The target is a DUF86 domain-containing protein from Betaproteobacteria.

Target sequence: MITAAMLGSIEEAGAAVLTLTEGLEEGELLGSRLTRGEVTRQLGVLAAMLRDLPGSAAQAMPEIDWAGWRGMGIALRNEGPARDEALWFGVRSLVPATLSWLRVYRQSQPELFRFAA

Starting nanobody, numbered sequentially along the chain: EVQLLESGGGEVQPGGSLRLSCAASGFIFSKTFMSWYRQAPGKQREWVSVIFKSGFAWYAESVKGRFTISRDNAKNTLYLQMSSLRAEDTAVYYCAKPDRRSSDPKYYWGQGTLVTVKP

Structure prediction before any mutation:
Amino acid sequence: MITAAMLGSIEEAGAAVLTLTEGLEEGELLGSRLTRGEVTRQLGVLAAMLRDLPGSAAQAMPEIDWAGWRGMGIALRNEGPARDEALWFGVRSLVPATLSWLRVYRQSQPELFRFAA
Amino acid sequence: EVQLLESGGGEVQPGGSLRLSCAASGFIFSKTFMSWYRQAPGKQREWVSVIFKSGFAWYAESVKGRFTISRDNAKNTLYLQMSSLRAEDTAVYYCAKPDRRSSDPKYYWGQGTLVTVKP
Repeated sequence: MITAAMLGSIEEAGAAVLTLTEGLEEGELLGSRLTRGEVTRQLGVLAAMLRDLPGSAAQAMPEIDWAGWRGMGIALRNEGPARDEALWFGVRSLVPATLSWLRVYRQSQPELFRFAA
Repeated sequence: EVQLLESGGGEVQPGGSLRLSCAASGFIFSKTFMSWYRQAPGKQREWVSVIFKSGFAWYAESVKGRFTISRDNAKNTLYLQMSSLRAEDTAVYYCAKPDRRSSDPKYYWGQGTLVTVKP
């Protein structure tokens, strides 16, 4: 099922962001061109896949910060201070919260995460 | 030592308004984003709003148009103006900030202030 594959990819991208940024301060993230670039890419993947989830899947997961991810998608389109602030908020808030909610949904709605038998 | 102290909670009728405050100390307030979260009984804490260093703000869909986050960097104070309150807004409200490093714990939290919207 497309939803299960998309949610798996979302979880992988979220985990990558947390691994890449473990122990960093904001200035360390923004000052490392390689780290900032890869975090930007992974947040872009996350924002795009969350945007493109089927409406029924999104409705099943109301606790996901859909508005925040829309804001992320917009902020990532333009370099500058607003994007940099969004990157740090993504690392510290959007990604951890989204992964936490997906863990809850895996327990409460496992059918969303199941590939067709 | 980082300290966050929320105030302004109370009981209110549906459709009513409240203004929450969060007095902050122990860090450079103007150099961090600040957030409001809330936790209803028996539920996980959920994000409500964030205000960035630049003054831009993002809101959870459930509160957009009804809540306004603001900050006063001169007073080291974060605010949440809540209007058109509904029963589902009943929760303990927390202000929060990230730790300087991405580590555990990832956030500093206040003690919370209870908002009760009567059914």

Every structure and outcome here is a model's prediction, and none comes from an experiment.

Q: Our first candidate is Y107N, in the binder's CDR3, where the tyrosine only grazes target R92 and S93. Judge this variant: does predicted binding drop?

A: No, it climbs. The asparagine still grazes R92, and binder P105 now rests against target P96. The smaller side chain may let the loop settle differently. This becomes the template, the design that receives the next swaps.

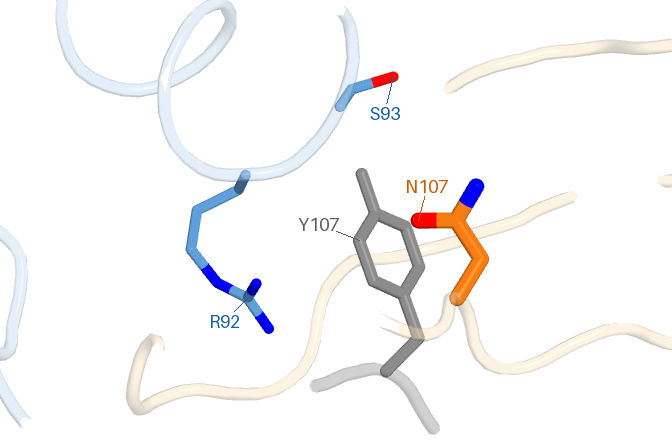
Y107N beside target R92 and S93, with the old side chain gray, the new one orange and target residues blue. Only one of the repeated predictions is pictured each time, with dashes for its possible hydrogen bonds; only those that persist from model to model count as bonds in the text.

Q: In the template, CDR2's F56 lies against target A82, and CDR3's D99 hydrogen-bonds through its backbone to target R92. Is F56D/D99S predicted to be a stronger binder?

A: Yes, stronger, and both swaps join the template. S99 keeps the backbone bond and adds another hydrogen bond to R92, while D56 sits near the like charge of target E85. Binder P105 leaves target P96, and binder R101 stops packing against target G23. The added bond may outweigh these costs, but neither swap is tested alone.

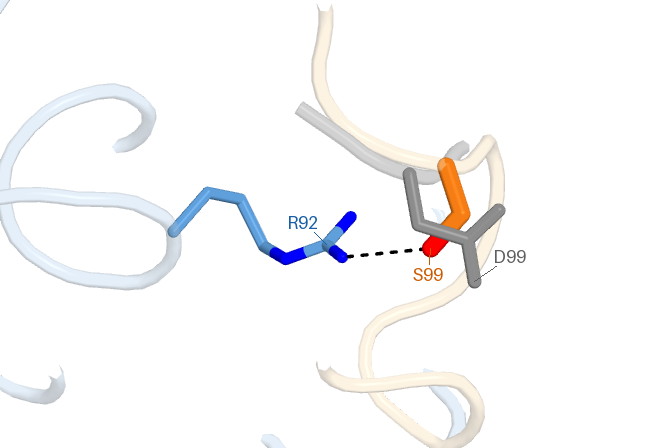
D99S with target R92.

Q: CDR2's S54 hydrogen-bonds to target E85 through both backbone and side chain. How would you categorise S54D: affinity-enhancing, affinity-reducing or affinity-neutral in the model?

A: Sharply affinity-reducing, as modelled. No reliable bound arrangement emerges. Aspartate probably replaces a hydrogen-bond donor with a charge that repels E85, and the template keeps its serine.

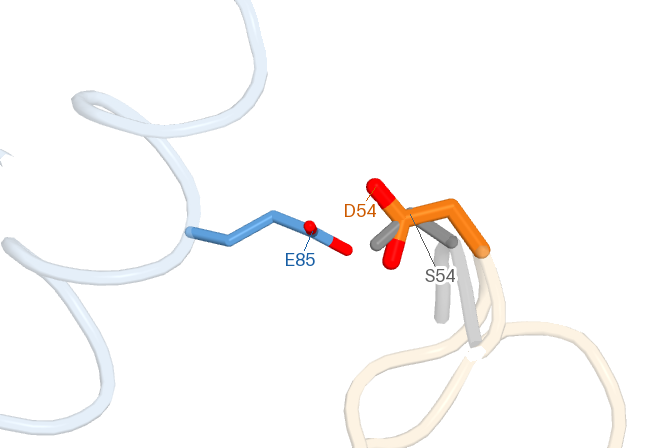
S54D laid onto the template's pose, with target E85.

Q: In CDR1, K31 brushes target E26, while F33 nestles against target W88, F89 and R92. Tell me plainly, does K31N/F33S help or harm predicted binding?

A: It harms it badly. Neither new residue holds a steady contact. Despite new backbone bonds from CDR3, binder K53 loses its salt bridge to E26, and binder P98 and S99 lose contacts with R92. The missing aromatic ring is the likelier cause, though the swaps are not separated.

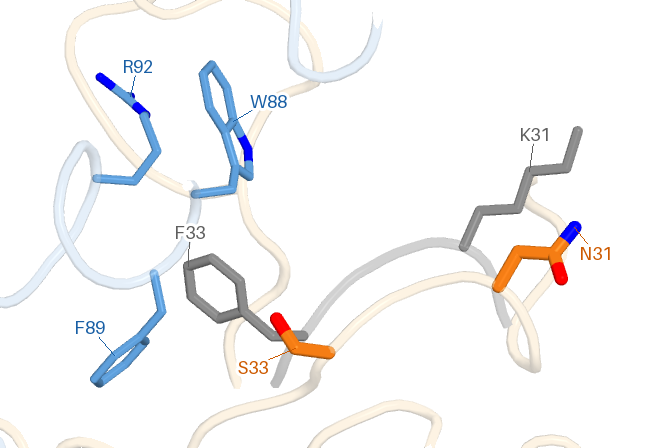
K31N/F33S with target W88, F89 and R92.

Q: CDR2's V50 leans on target F89, and CDR3's S103 just reaches target G23. True or false: V50I/S103F strengthens predicted binding?

A: False; it gets far weaker, and the model cannot place the binder with confidence. Both swaps add bulk, so crowding at either site is plausible.

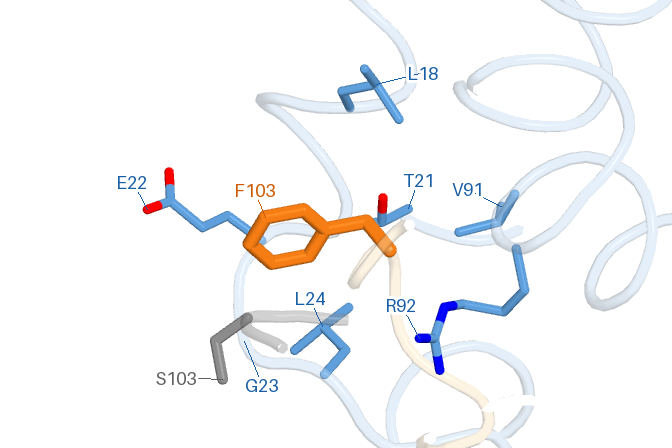
S103F laid onto the template's pose, with target L18, T21, E22, G23, L24, V91 and R92.

Q: Y59F removes a hydroxyl from a CDR2 residue that hardly meets target A67. Which better describes this candidate: a stronger predicted binder than the template, or a weaker one?

A: Neither; it is expected to bind about equally well. F59 stays just as peripheral, suggesting the hydroxyl matters little, and binder R101 regains its packing against target G23. The swap is not kept.

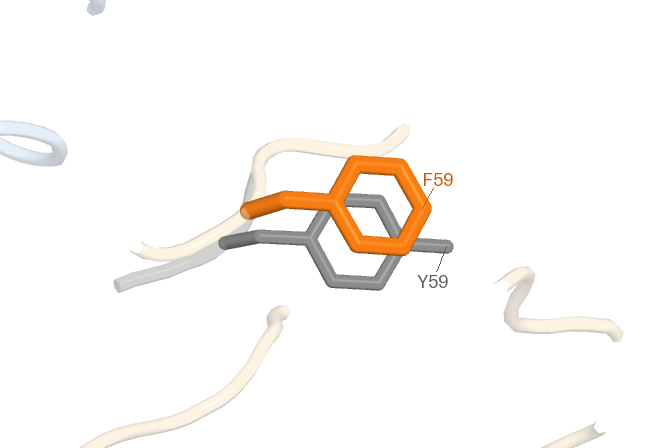
Y59F, with no target residue near enough to draw.

Q: CDR3's R101 forms salt bridges with target E25 and E28, lies along L24 and E25, and hydrogen-bonds to G23 and R92. Judge R101M: does computed binding drop?

A: Yes, it drops steeply. Methionine touches target G23 and E25, but the salt bridges and hydrogen bonds are gone, and binder R100 stops packing against E25. This acidic patch appears to need a positive, hydrogen-bonding partner, which a long nonpolar chain cannot supply.

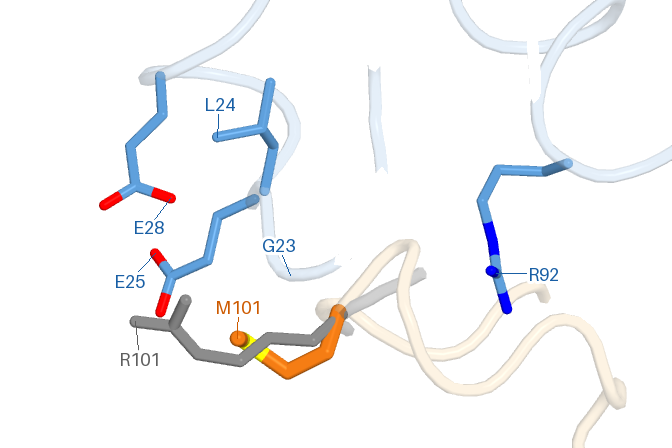
R101M with target G23, L24, E25, E28 and R92.

Q: CDR2's W58 covers a helical surface made of target G68, G71, M72, A75, A86 and F89. Is W58F expected to be a stronger binder?

A: No, the prediction is a much weaker one, with no dependable pose. Glycines and alanines leave room on a helix face, and phenylalanine is probably too small to fill it as tryptophan does.

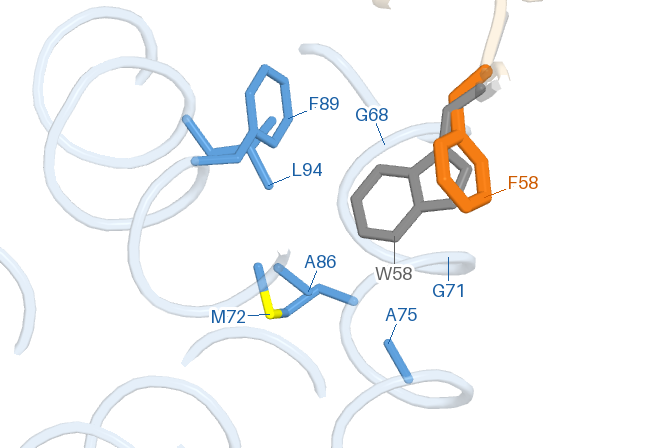
W58F with target G68, G71, M72, A75, A86, F89 and L94.

Q: CDR3's S102 hydrogen-bonds to the backbone of target T21, G23 and L24, and its own backbone also pairs with that of L24. Is S102P affinity-enhancing, affinity-reducing or affinity-neutral in the prediction?

A: Affinity-reducing, the model says. Proline gains packing against target W88, V91 and R92 but loses all those bonds. It has no backbone NH to donate, which may explain why the L24 pairing breaks and the new packing falls short.

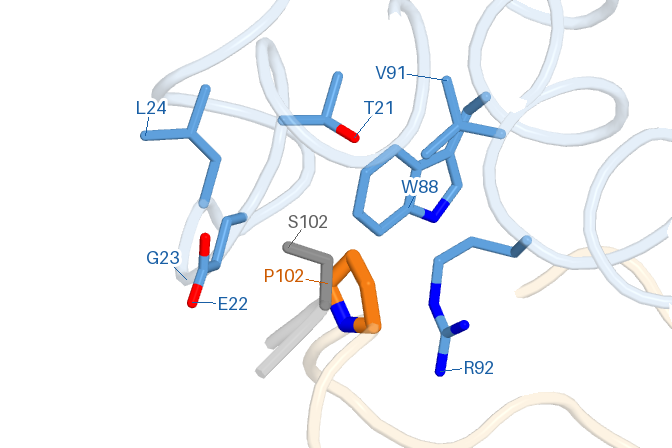
S102P with target T21, E22, G23, L24, W88, V91 and R92.

Q: CDR2's K53 makes a salt bridge with target E26 and a backbone hydrogen bond to target E85. Plainly, does K53R help or harm modelled binding?

A: Neither, really. Arginine keeps both contacts and adds a salt bridge and packing with E85, but binder S54 loses a hydrogen bond to that same glutamate. Gain and loss seem to cancel, and lysine stays.

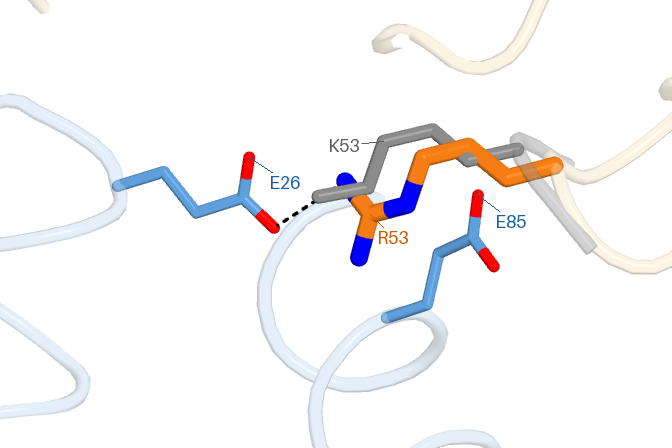
K53R with target E26 and E85.

Q: CDR2's F52 sits against target E85 and F89. True or false: F52W strengthens computed binding?

A: False; it weakens greatly, and no convincing complex is predicted. The larger ring may not fit the space against this helix, although there are no new contacts to confirm that.

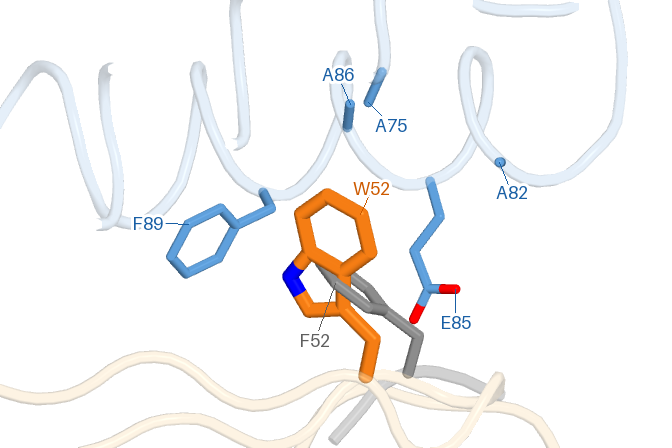
F52W with target A75, A82, E85, A86 and F89.

Q: Return to CDR3's S102 and its bonds to the backbone of target T21, G23 and L24. Which better describes S102V: a stronger predicted binder than the template, or a weaker one?

A: A stronger one, and it becomes the template. Valine gives up the hydroxyl's bonds but keeps the backbone pairing with L24 and fits against target T21, E22 and W88. Binder R101 also packs against G23 again. Comparison with proline suggests that nonpolar packing pays here as long as the backbone bond survives.

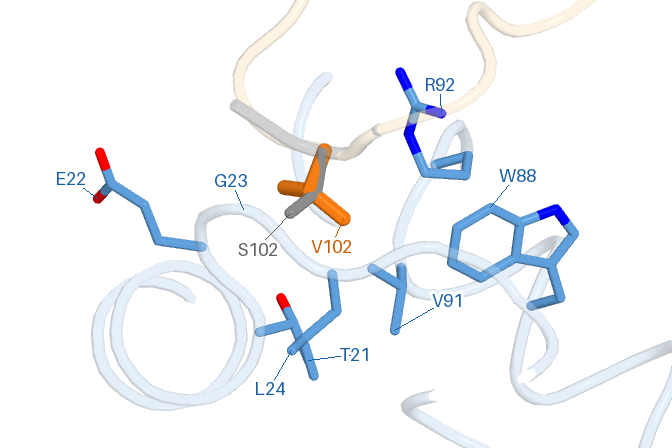
S102V with target T21, E22, G23, L24, W88, V91 and R92.

Q: CDR2's V50 and F52 both press on target F89, and F52 also meets target E85. Judge V50Y/F52R: does predicted binding drop?

A: Yes, a long way, and the binder's placement becomes uncertain. Tyrosine may crowd F89, while arginine puts a charge where a nonpolar ring fitted. Either or both could be responsible.

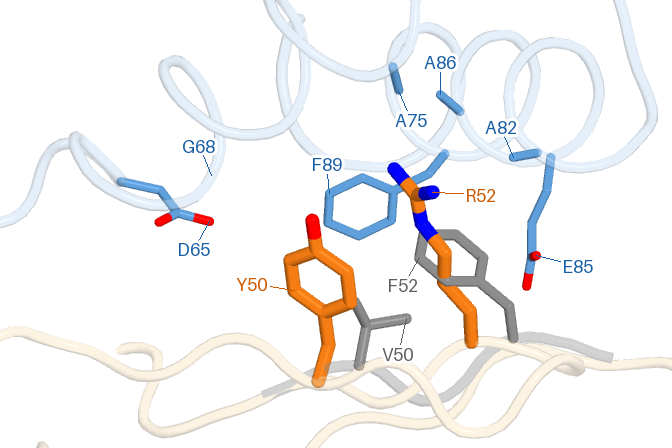
V50Y/F52R with target D65, G68, A75, A82, E85, A86 and F89.

Q: K106E reverses a charge in CDR3, at a residue whose backbone hydrogen-bonds to target R92. Is this candidate modelled as a stronger binder?

A: No, it is predicted to bind about as well, and it is not carried forward. Glutamate keeps the bond and touches target P96. Among other shifts, binder Q44 gains a hydrogen bond to target S100. The charge probably matters little because the link to R92 runs through the backbone.

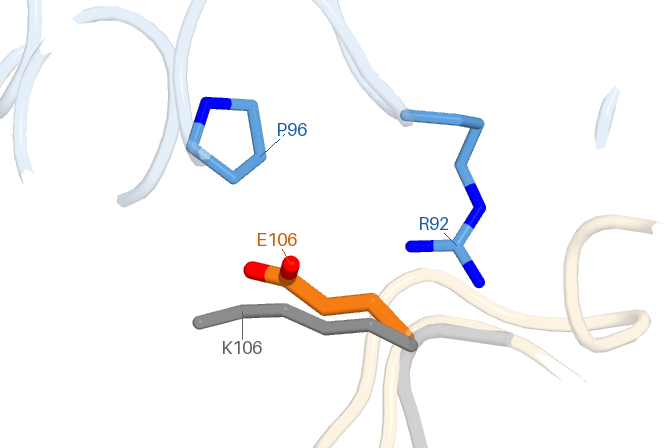
K106E with target R92 and P96.

Q: Binder V50 meets target F89, while W58 spans that ring and the helical surface beside it. Where does the CDR2 pair V50M/W58Y belong: affinity-enhancing, affinity-reducing or affinity-neutral, as computed?

A: Strongly affinity-reducing in the model, with no trustworthy pose. Tyrosine may underfill the tryptophan's site, as phenylalanine seems to, but the longer methionine could also contribute.

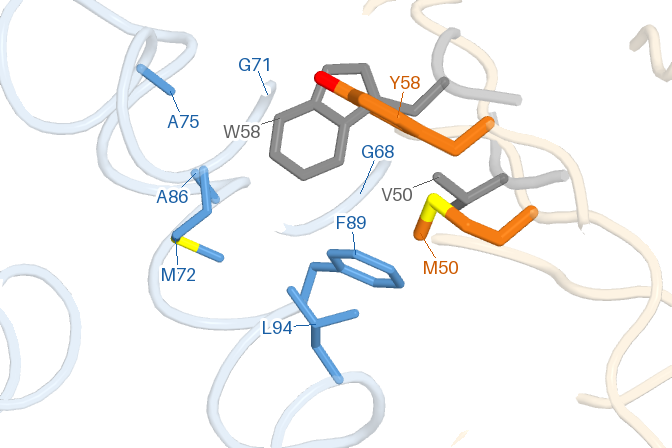
V50M/W58Y with target G68, G71, M72, A75, A86, F89 and L94.

Q: F52K puts a positive charge in CDR2 where the ring contacts target E85 and F89. Tell me plainly, does it help or harm predicted binding?

A: It harms it severely, and the model finds no clear binding mode. Any attraction to E85 apparently cannot replace the ring's packing. Since tryptophan fares badly too, both shape and nonpolar character seem to count.

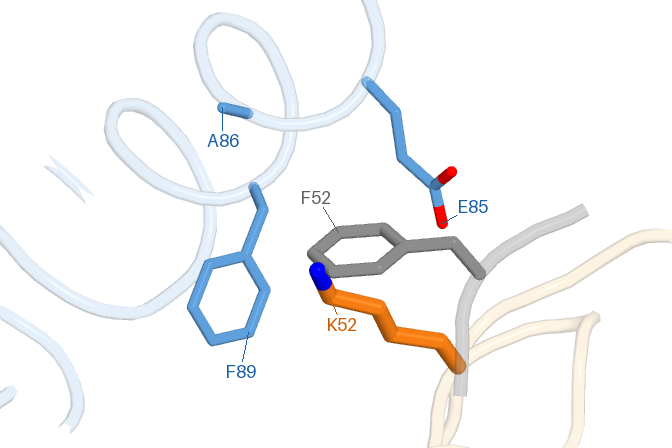
F52K with target E85, A86 and F89.

Q: CDR2's W58 covers the helical patch around target M72, and CDR3's R101 bridges to target E25 and E28. True or false: W58L/R101S strengthens modelled binding?

A: False; it gets much weaker, with no well-defined complex. Each position has already proved sensitive alone, so losing the broad ring and losing the charge probably both hurt.

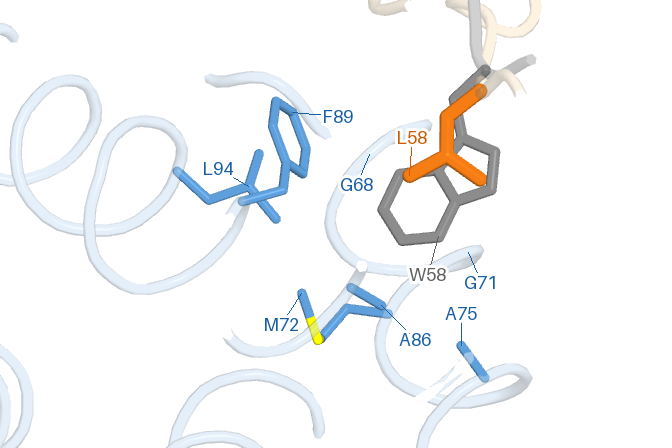
W58L with target G68, G71, M72, A75, A86, F89 and L94.

The best design of the series carries F56D/D99S/S102V/Y107N. It is predicted to bind far better than the start, and its interface is modelled with confidence.

Final sequence: EVQLLESGGGEVQPGGSLRLSCAASGFIFSKTFMSWYRQAPGKQREWVSVIFKSGDAWYAESVKGRFTISRDNAKNTLYLQMSSLRAEDTAVYYCAKPSRRVSDPKNYWGQGTLVTVKP

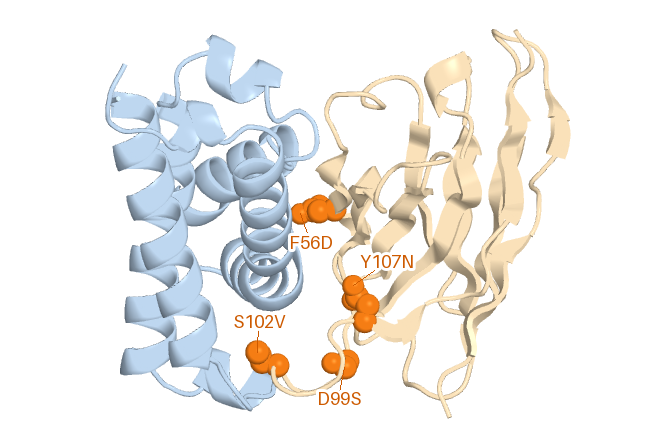
The final complex, with the target pale blue, the binder pale orange and side chains that differ from the start as orange spheres.

So what does this target want from a binder? The predictions favor a closely fitted nonpolar core around target F89, built from binder F33, V50, F52 and W58 alongside framework W47. The evidence is clearest for phenylalanine at 52 and tryptophan at 58, where even another aromatic does poorly. Positions 33 and 50 change only in paired swaps.

Around that core, they favor partners for the target's glutamates: binder R101 for target E25 and E28, lysine or arginine at 53 for target E26, and a small hydrogen-bond donor, serine, at 54 for target E85. In CDR3, they favor valine at 102, which packs while keeping its backbone bond, and asparagine over tyrosine at 107. Binder S99 and D56 are supported only as a pair, while positions 59 and 106 tolerate the swaps tried.

The predictions argue against resizing or charging the binder's core rings, placing an acid at 54, removing the charge at 101, or putting proline at 102.